Reshaping a Nanobody Against Enhancer of Rudimentary Homolog

The starting design is a nanobody that sits against two helices and an adjoining loop of its target, enhancer of rudimentary homolog from Oppiidae. All structures and binding outcomes here come from computation, not measurement.

Target sequence, possibly a single domain of the protein: MAQTAHTVLLVQASGLDTRQYSDYDSLNDALQGICHMYEQHLKKMFPKDTEIQYDLSQLFEYIDALTDLSLLVFKRATHSYAPQTKEWIKEKLYMLLRTDTNKSDG

Starting nanobody: QVQLQESGGGLVQPGGSLRLSCAASGTILSKNFMGWYRQAPGKERELVASILPFGGTMYAESVEGRFTISRDNVKNTLYLQMNSLKPEDTAMYYCRDRDTGSWGQGTQVTVSS

Here is the predicted structure of the unmutated complex.
Amino acid sequence: MAQTAHTVLLVQASGLDTRQYSDYDSLNDALQGICHMYEQHLKKMFPKDTEIQYDLSQLFEYIDALTDLSLLVFKRATHSYAPQTKEWIKEKLYMLLRTDTNKSDG
Amino acid sequence: QVQLQESGGGLVQPGGSLRLSCAASGTILSKNFMGWYRQAPGKERELVASILPFGGTMYAESVEGRFTISRDNVKNTLYLQMNSLKPEDTAMYYCRDRDTGSWGQGTQVTVSS
């Protein structure tokens, strides 16, 4: 699976003045960027904690609480960016965080 | 060239503790997405603990509260502290750099009375 597709992250945490975008060299980098965003949120909420532990359900609850979260993933076949929803992003985060093992032919 | 070398495995009784180490060369662990995996005989390799590039940690349900992943940036070493060990924790344990896809050779943990 090619993971070098340029990817744009669009996020709106609450009101319109919270809209932000970031771009990444690959889908995997963008997914790690979402994790980083949540970790920064946790650092702000618990500034005395030196350890940040969370699970996938906590990350997903955070994502669900955002007003908007989407990825624009570049597709070589169409030379365009494909928009991806929160549900798609959660599936990829699950794969990244819980199932990333060596691939085999199969 | 990334090299990962696990150590600290062994035989321990149920309820005991072990600390696994993963020494790295050819990469800097402090910024990498790292994981500990385990594989029991006849089973697929499974992820038990992760430490993400910015320091967040995650655990498999089966080890939560008993295992702790950490890293020492000065020694460039990843750790897995394993407490309250159970026979079902018996497996070969592997360190993985998930950014590069590199694996260590593994260290055996056997929990038996």
């Amino acid at each position: 699976m090619a993971q070098t597709a340029h990817t744009v992250l669009l996020v709106q945490a609450s009101g319109l003045d919270t809209r932000q975008y970031s771009d990444y060299d690959s889908l995997n980098d963008a997914l790690q960027g979402i994790c980083h965003m949540y970790e920064q949120h946790l650092k702000k909420m618990f500034p005395k904690d030196t350890e940040i532990q969370y699970d996938l359900s906590q990350l997903f609850e955070y994502i669900d609480a955002l007003t908007d979260l989407s990825l624009l993933v570049f597709k070589r076949a169409t030379h365009s960016y494909a928009p991806q929803t929160k549900e798609w992003i959660k599936e990829k985060l699950y794969m990244l965080l819980r199932t990333d093992t060596n691939k085999s032919d199969g | 060239q990334v090299q990962l070398q696990e150590s600290g495995g062994g035989l321990v009784q149920p309820g005991g503790s072990l600390r696994l180490s993963c020494a790295a060369s050819g990469t800097i662990l402090s910024k990498n997405f790292m994981g500990w995996y385990r594989q029991a005989p006849g089973k697929e390799r499974e992820l038990v603990a992760s430490i993400l590039p910015f320091g967040g940690t995650m655990y498999a349900e089966s080890v939560e509260g008993r295992f702790t992943i950490s890293r020492d940036n000065v020694k460039n070493t990843l750790y897995l502290q394993m407490n309250s060990l159970k026979p079902e924790d018996t497996a070969m344990y592997y360190c993985r750099d998930r950014d590069t896809g590199s694996w260590g050779q593994g260290t055996q943990v056997t929990v038996s009375s």

Numbering is sequential along each chain, with no antibody scheme. The binder's CDR2 lies across the target helix bearing Q32, C35, H36 and E39, then pairs backbone to backbone with I52 and Y54 in the target loop. CDR1 and CDR3 meet the target around L96, L97 and D100. Each variant is built on the best design so far, the working design, and compared with it.

Problem: Binder F33 in CDR1 rests on target L96 and L97, and binder F54 in CDR2 on target H36. What does F33L/F54W do?

Solution: The variant is a better predicted binder and becomes the working design. W54 covers target Q32 as well as H36, while L33 keeps target L96. Both L33 and binder L52 lose touch with target L97. The broader ring probably buries more of the helix, though either mutation could be responsible.

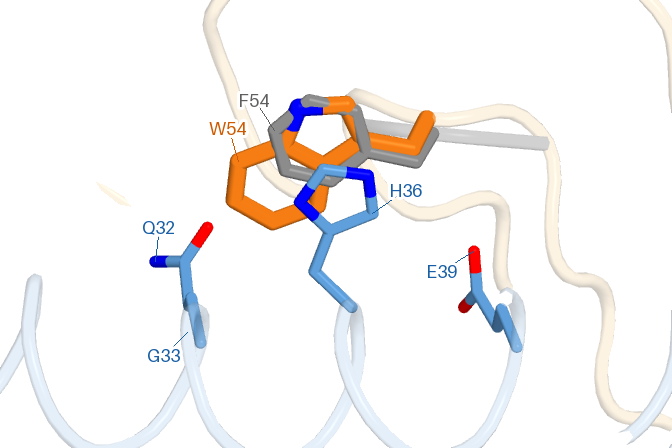
F54W beside target Q32, H36 and E39, with the old side chain gray, the new one orange and target residues blue. Each close-up shows one of several predicted models, with close polar atoms joined by dashes; the discussion ignores those that don't recur across predictions.

Problem: Binder G55 in CDR2 grazes target E39 and I52, and binder R98 in CDR3 hydrogen-bonds to the backbone of target L96. How does G55A/R98N fare?

Solution: It underperforms badly in silico, with no reliable placement on the target. Asparagine may be too short to reach that backbone, and alanine may restrict a turn that needs glycine's flexibility.

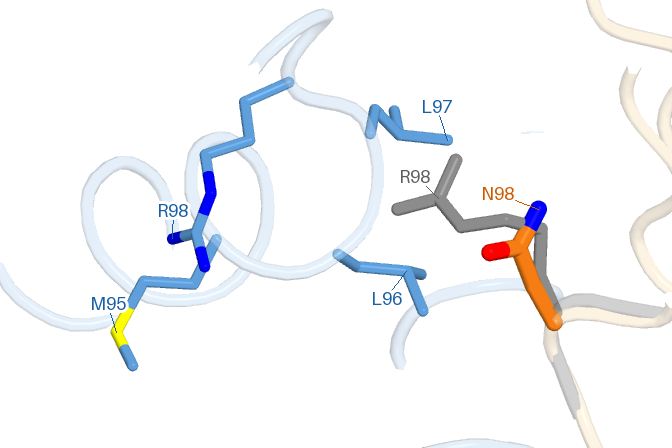
R98N overlaid on the earlier pose, near target L96, L97 and R98.

Problem: In CDR2, binder T57 pairs its backbone with target I52 and Y54, and binder Y59 leans on target Q53. What follows from T57E/Y59N?

Solution: The modelled interaction gets much weaker, and the pose becomes uncertain. Glutamate would put a negative charge near target E51, while asparagine gives up the ring that covers Q53.

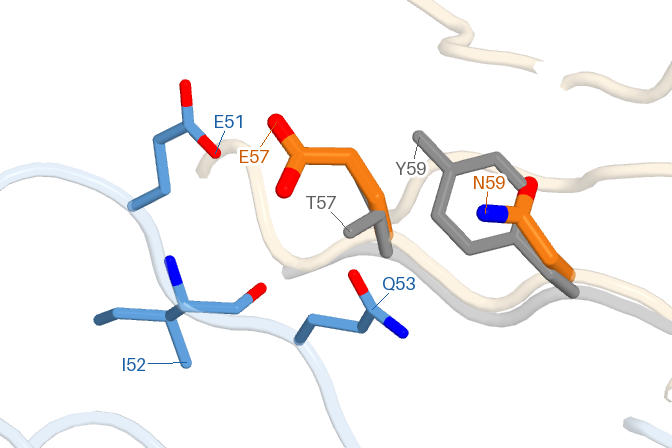
T57E/Y59N overlaid on the earlier pose, with target E51, I52 and Q53.

Problem: Binder L52 in CDR2 touches target C35, and binder D99 in CDR3 hydrogen-bonds to target Q32. What about L52R/D99L?

Solution: The pair is predicted to diminish binding sharply, and no dependable complex emerges. A long, charged arginine probably suits the nonpolar spot at C35 poorly, and leucine's side chain cannot hydrogen-bond to Q32.

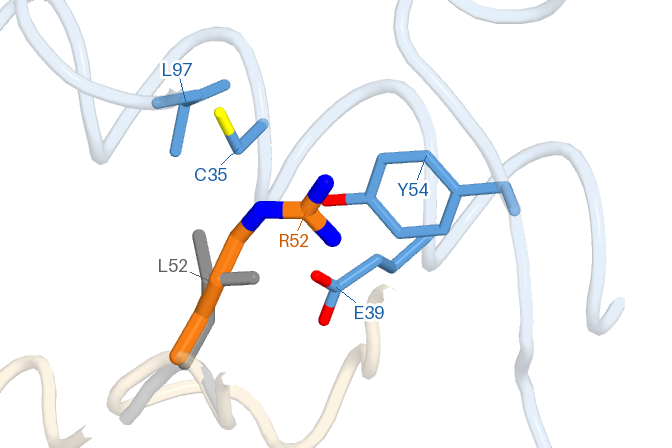
L52R overlaid on the earlier pose, among target C35, E39, Y54 and L97.

Problem: The backbone of binder G56 hydrogen-bonds to target E39, right beside T57 and its pairing with the target loop. How does G56N/T57N compare?

Solution: This is a far poorer predicted binder, without a trustworthy pose. A side chain at 56 may crowd the place where CDR2 passes between helix and loop, although T57N could also contribute.

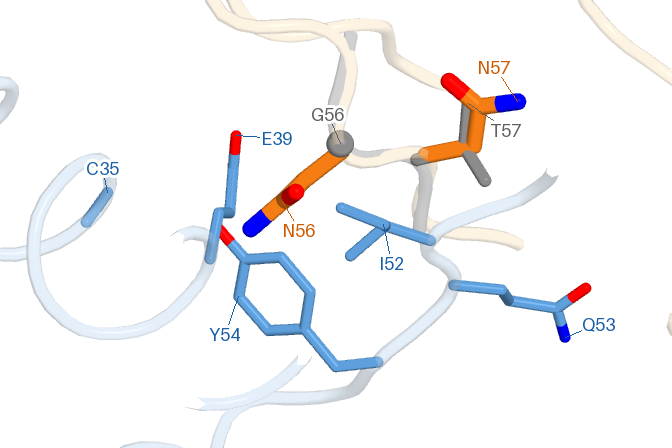
G56N/T57N overlaid on the earlier pose, near target C35, E39, I52 and Y54.

Problem: Binder L33 contacts target L96, and binder L52 contacts target C35. What happens with L33V/L52F?

Solution: Predicted binding falls steeply, and the nanobody finds no convincing position. Both residues stay hydrophobic, so shape is the likely issue: valine may fall short, or phenylalanine may be too bulky.

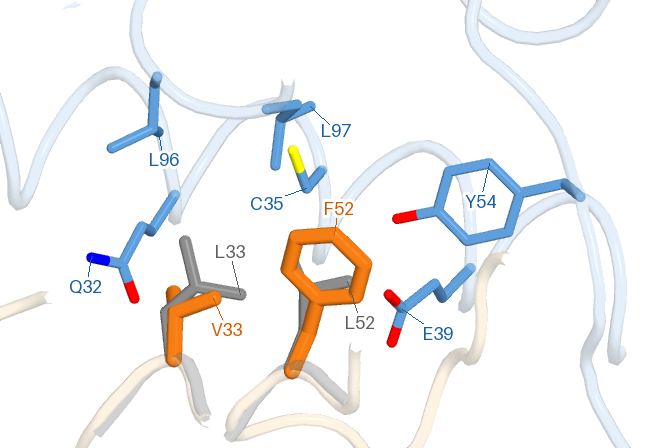
L33V/L52F overlaid on the earlier pose, with target Q32, C35, L96 and L97.

Problem: Binder T57 pairs with the target loop, and binder R98 bonds to the backbone of target L96. What is the effect of T57K/R98K?

Solution: The variant outperforms in silico and becomes the working design. K57 preserves the backbone pairing and adds packing and a salt bridge with target E51. K98 keeps the bond to target L96, and binder D99 gains one to target N28. Charge matching at E51 is a plausible reason, consistent with the earlier glutamate and asparagine variants, but K57 is not tested alone.

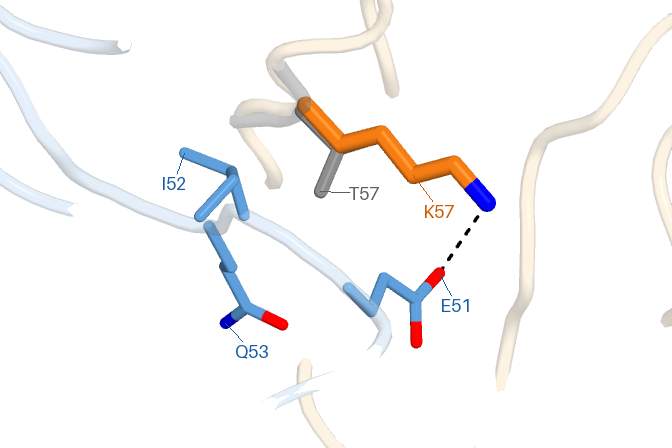
T57K alongside target E51, I52 and Q53.

Problem: Binder L33 now rests on target L96 and L97, while binder G56 bonds to target E39. Where does L33S/G56V lead?

Solution: The modelled interaction weakens greatly, leaving the pose unresolved. Serine offers little to a pair of leucines, and branched valine may not fit where glycine does.

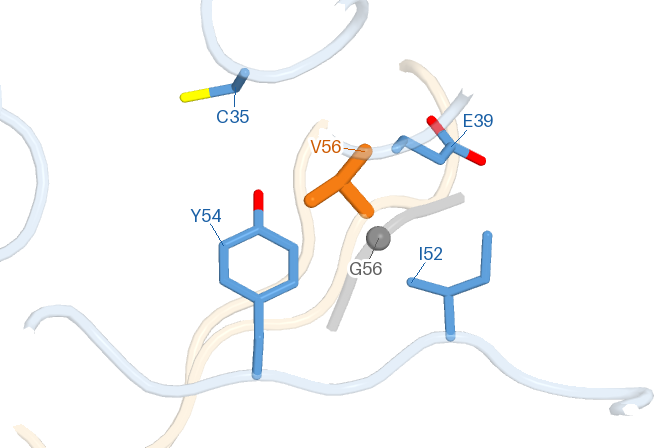
G56V near target C35, E39, I52 and Y54.

Problem: Binder W54 covers target Q32 and H36, two positions from G56 and its bond to target E39. What does W54L/G56M do?

Solution: It is a much poorer predicted binder and adopts a different pose. L54 bonds through its backbone to target E39 and packs against target E39, I52 and Y54, while M56 meets target Y54, L97 and T99. The shift suggests that the original arrangement needs the large ring, the glycine or both.

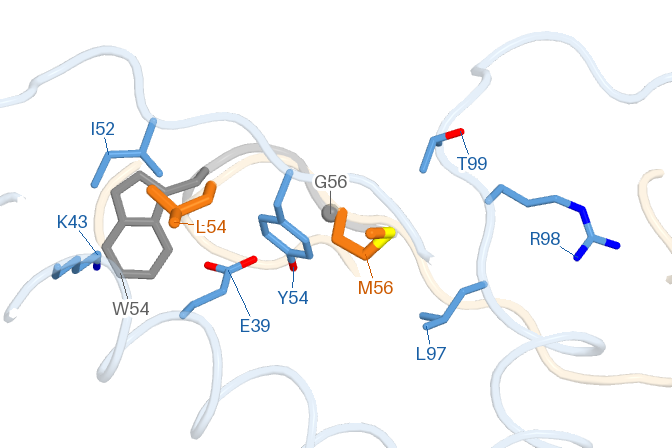
W54L/G56M with the old binder overlaid on the new pose, near target E39, I52, Y54, L97 and T99.

Problem: Binder P53 in CDR2 sits against target Q32, and binder D99 hydrogen-bonds to target N28 and Q32. How does P53G/D99S fare?

Solution: It underperforms in silico. G53 makes a backbone hydrogen bond to Q32, but S99 only brushes N28 and Q32. Binder L52 regains target L97, while binder M58 loses target L56. Serine seems too short, and removing proline may loosen CDR2.

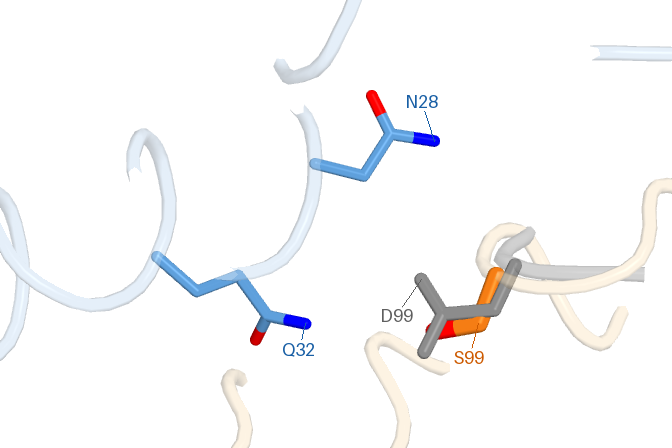
D99S beside target N28 and Q32.

Problem: In CDR3, binder D99 bonds to target N28 and Q32, while binder G101 has no lasting contact. What comes of D99N/G101Y?

Solution: The pair is predicted to boost binding and is carried into the working design. N99 keeps the bond to Q32, and Y101 packs against target Q3 and hydrogen-bonds to target Q3 and N28. Binder K98 adds a backbone bond to N28 and packs on target D100, whose backbone now bonds to binder framework residue Y37. The tyrosine probably widens the interface, and neutral asparagine may sit more easily near target D29.

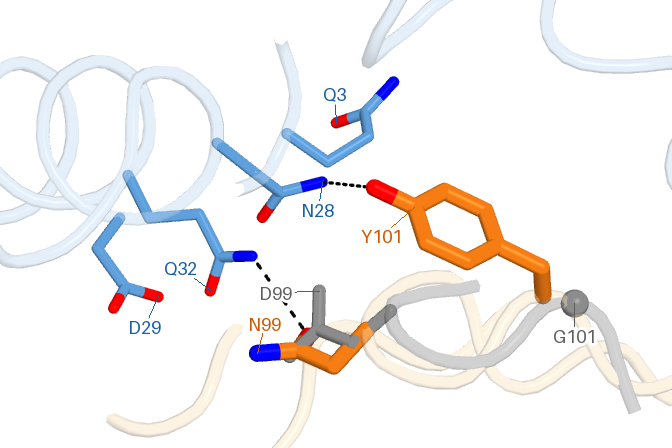
D99N/G101Y with target Q3, N28, D29 and Q32.

Problem: Binder W54 spans target Q32 and H36, and binder R96 in CDR3 forms a salt bridge with target D100. What about W54Y/R96N?

Solution: The modelled interaction gets weaker. Binder Y54 keeps H36 but not Q32, and N96 makes no persistent contact. Binder Y37 loses its bond to target D100 and its packing on target T101, and K98 stops packing on D100. The salt bridge may help hold this whole edge together.

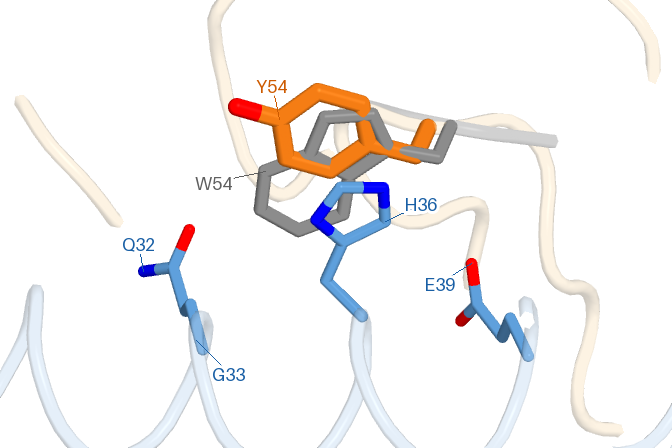
W54Y near target Q32, H36 and E39.

Problem: Binder R96 pairs with target D100, and binder N99 hydrogen-bonds to target Q32. How does R96Q/N99L compare?

Solution: The result is a poorer predicted binder. Q96 has no stable partner, and binder Y37 comes away from target D100 and T101. L99 packs on target N28 and Q32, and binder L33 and P53 make new contacts with Q32, but these apparently cannot replace the lost polar interactions.

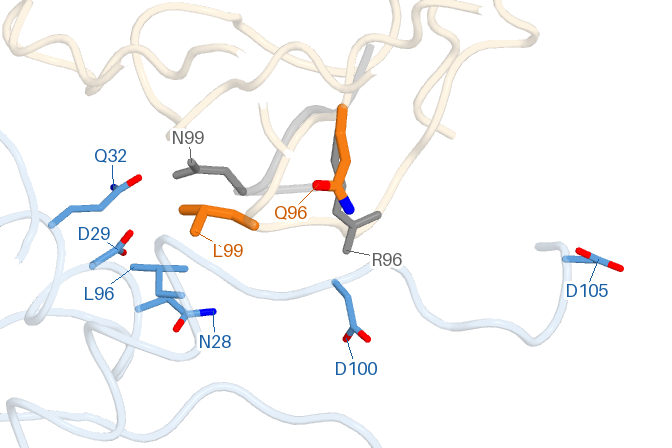
R96Q/N99L among target N28, Q32, L96 and D100.

Problem: Binder W54 and N99 both meet target Q32, one by packing and one by a hydrogen bond. What does W54F/N99E do?

Solution: It is predicted to diminish binding. F54 covers only target H36, although E99 still bonds to Q32 and binder P53 packs against it. Binder Y37 loses its bond to target D100, and K98 loses target N28 and D100. The smaller ring may cover too little, or the longer, acidic glutamate may displace CDR3.

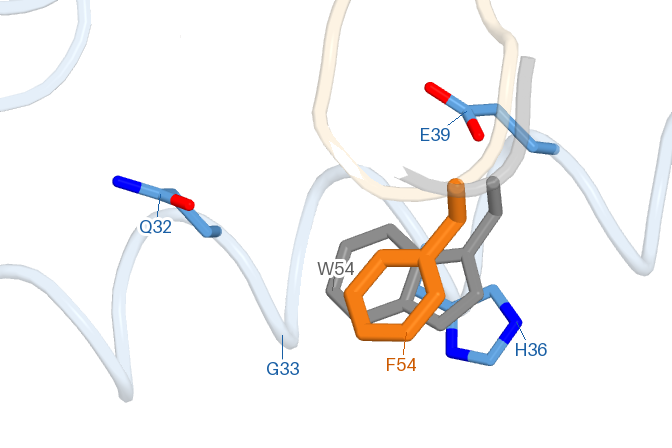
W54F beside target Q32, H36 and E39.

Problem: Binder W54 lies on target Q32 and H36, and binder Y59 on target Q53. What follows from W54N/Y59T?

Solution: The variant falls far behind in silico and has no credible pose. Both mutations trade an aromatic ring for a small polar group, probably stripping packing from two parts of CDR2 at once.

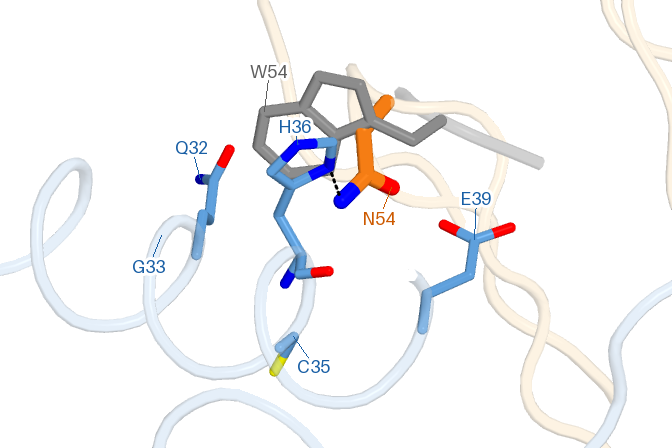
W54N with target Q32, C35, H36 and E39.

Problem: Binder G55 lightly contacts target E39 and I52, and binder N99 bonds to target Q32. What is the effect of G55F/N99Q?

Solution: The modelled interaction gets far weaker. F55 packs on target I52 and makes a backbone bond to E39, while Q99 bonds to target D29 and Q32. However, binder M58 loses target D55 and L56, and K98 loses its bond to target N28. The larger side chains may shift both loops, though the contacts do not fully explain so large a drop.

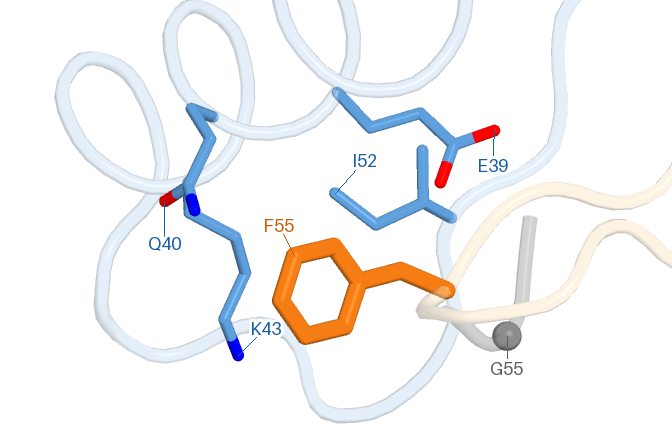
G55F near target E39, K43 and I52.

Problem: Binder M58 in CDR2 nestles among target Y54, D55, L56 and L97, while binder K98 contacts target N28, L96 and D100. How does M58W/K98I fare?

Solution: It is a far poorer predicted binder that cannot be placed with confidence. Rigid tryptophan may overfill a site that flexible methionine fits, and isoleucine's side chain cannot donate a hydrogen bond to the L96 backbone.

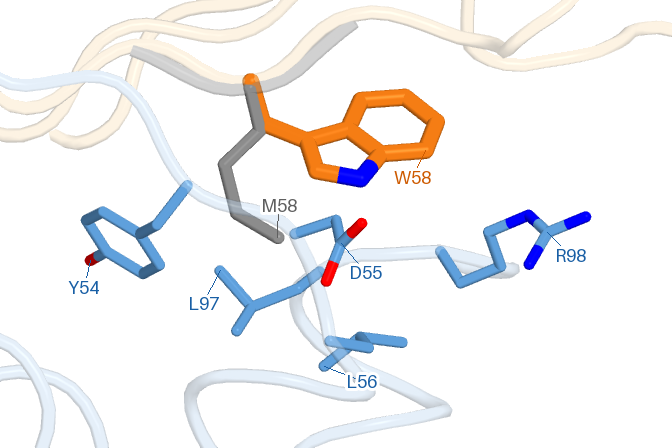
M58W overlaid on the earlier pose, among target Y54, D55, L56 and L97.

The best design overall carries F33L/F54W/T57K/R98K/D99N/G101Y. It is a far better predicted binder than the start, with a confidently modelled interface.

Its sequence: QVQLQESGGGLVQPGGSLRLSCAASGTILSKNLMGWYRQAPGKERELVASILPWGGKMYAESVEGRFTISRDNVKNTLYLQMNSLKPEDTAMYYCRDKNTYSWGQGTQVTVSS

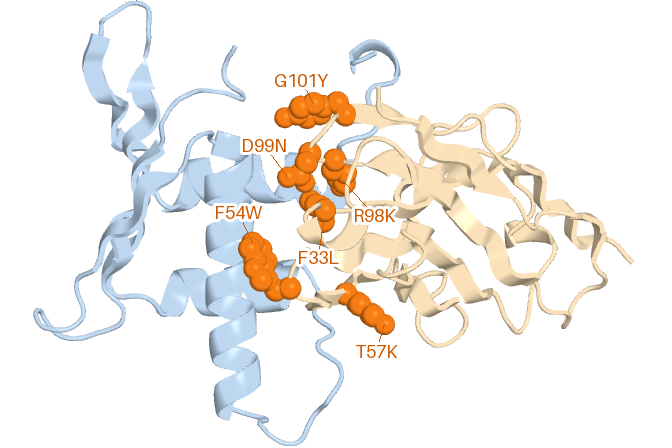
The whole final complex, with the target pale blue, the binder pale orange and side chains that differ from the start as orange spheres.

Since every variant changes two positions, preferences for single residues remain inferences. In CDR2, the predictions favor tryptophan at 54 across target Q32 and H36, and lysine at 57 beside target E51 with the backbone pairing intact. They favor keeping binder G55 and G56 for their likely compact fit, P53 beside them, and Y59 against target Q53. The target's nonpolar patch around C35, L56, L96 and L97 appears to want medium-sized hydrophobic side chains, supplied by binder L33, L52 and M58.

In CDR3, the predictions favor a positive charge at 96 for target D100, a long hydrogen-bond donor at 98 for the target L96 backbone, asparagine at 99 for target Q32, and tyrosine at 101 for target Q3 and N28. They argue against side chains at binder 55 or 56, an acid facing target E51, smaller residues at 54 or 59, anything smaller than leucine at 33, extra bulk at 52 or 58, and removing the charge at 96.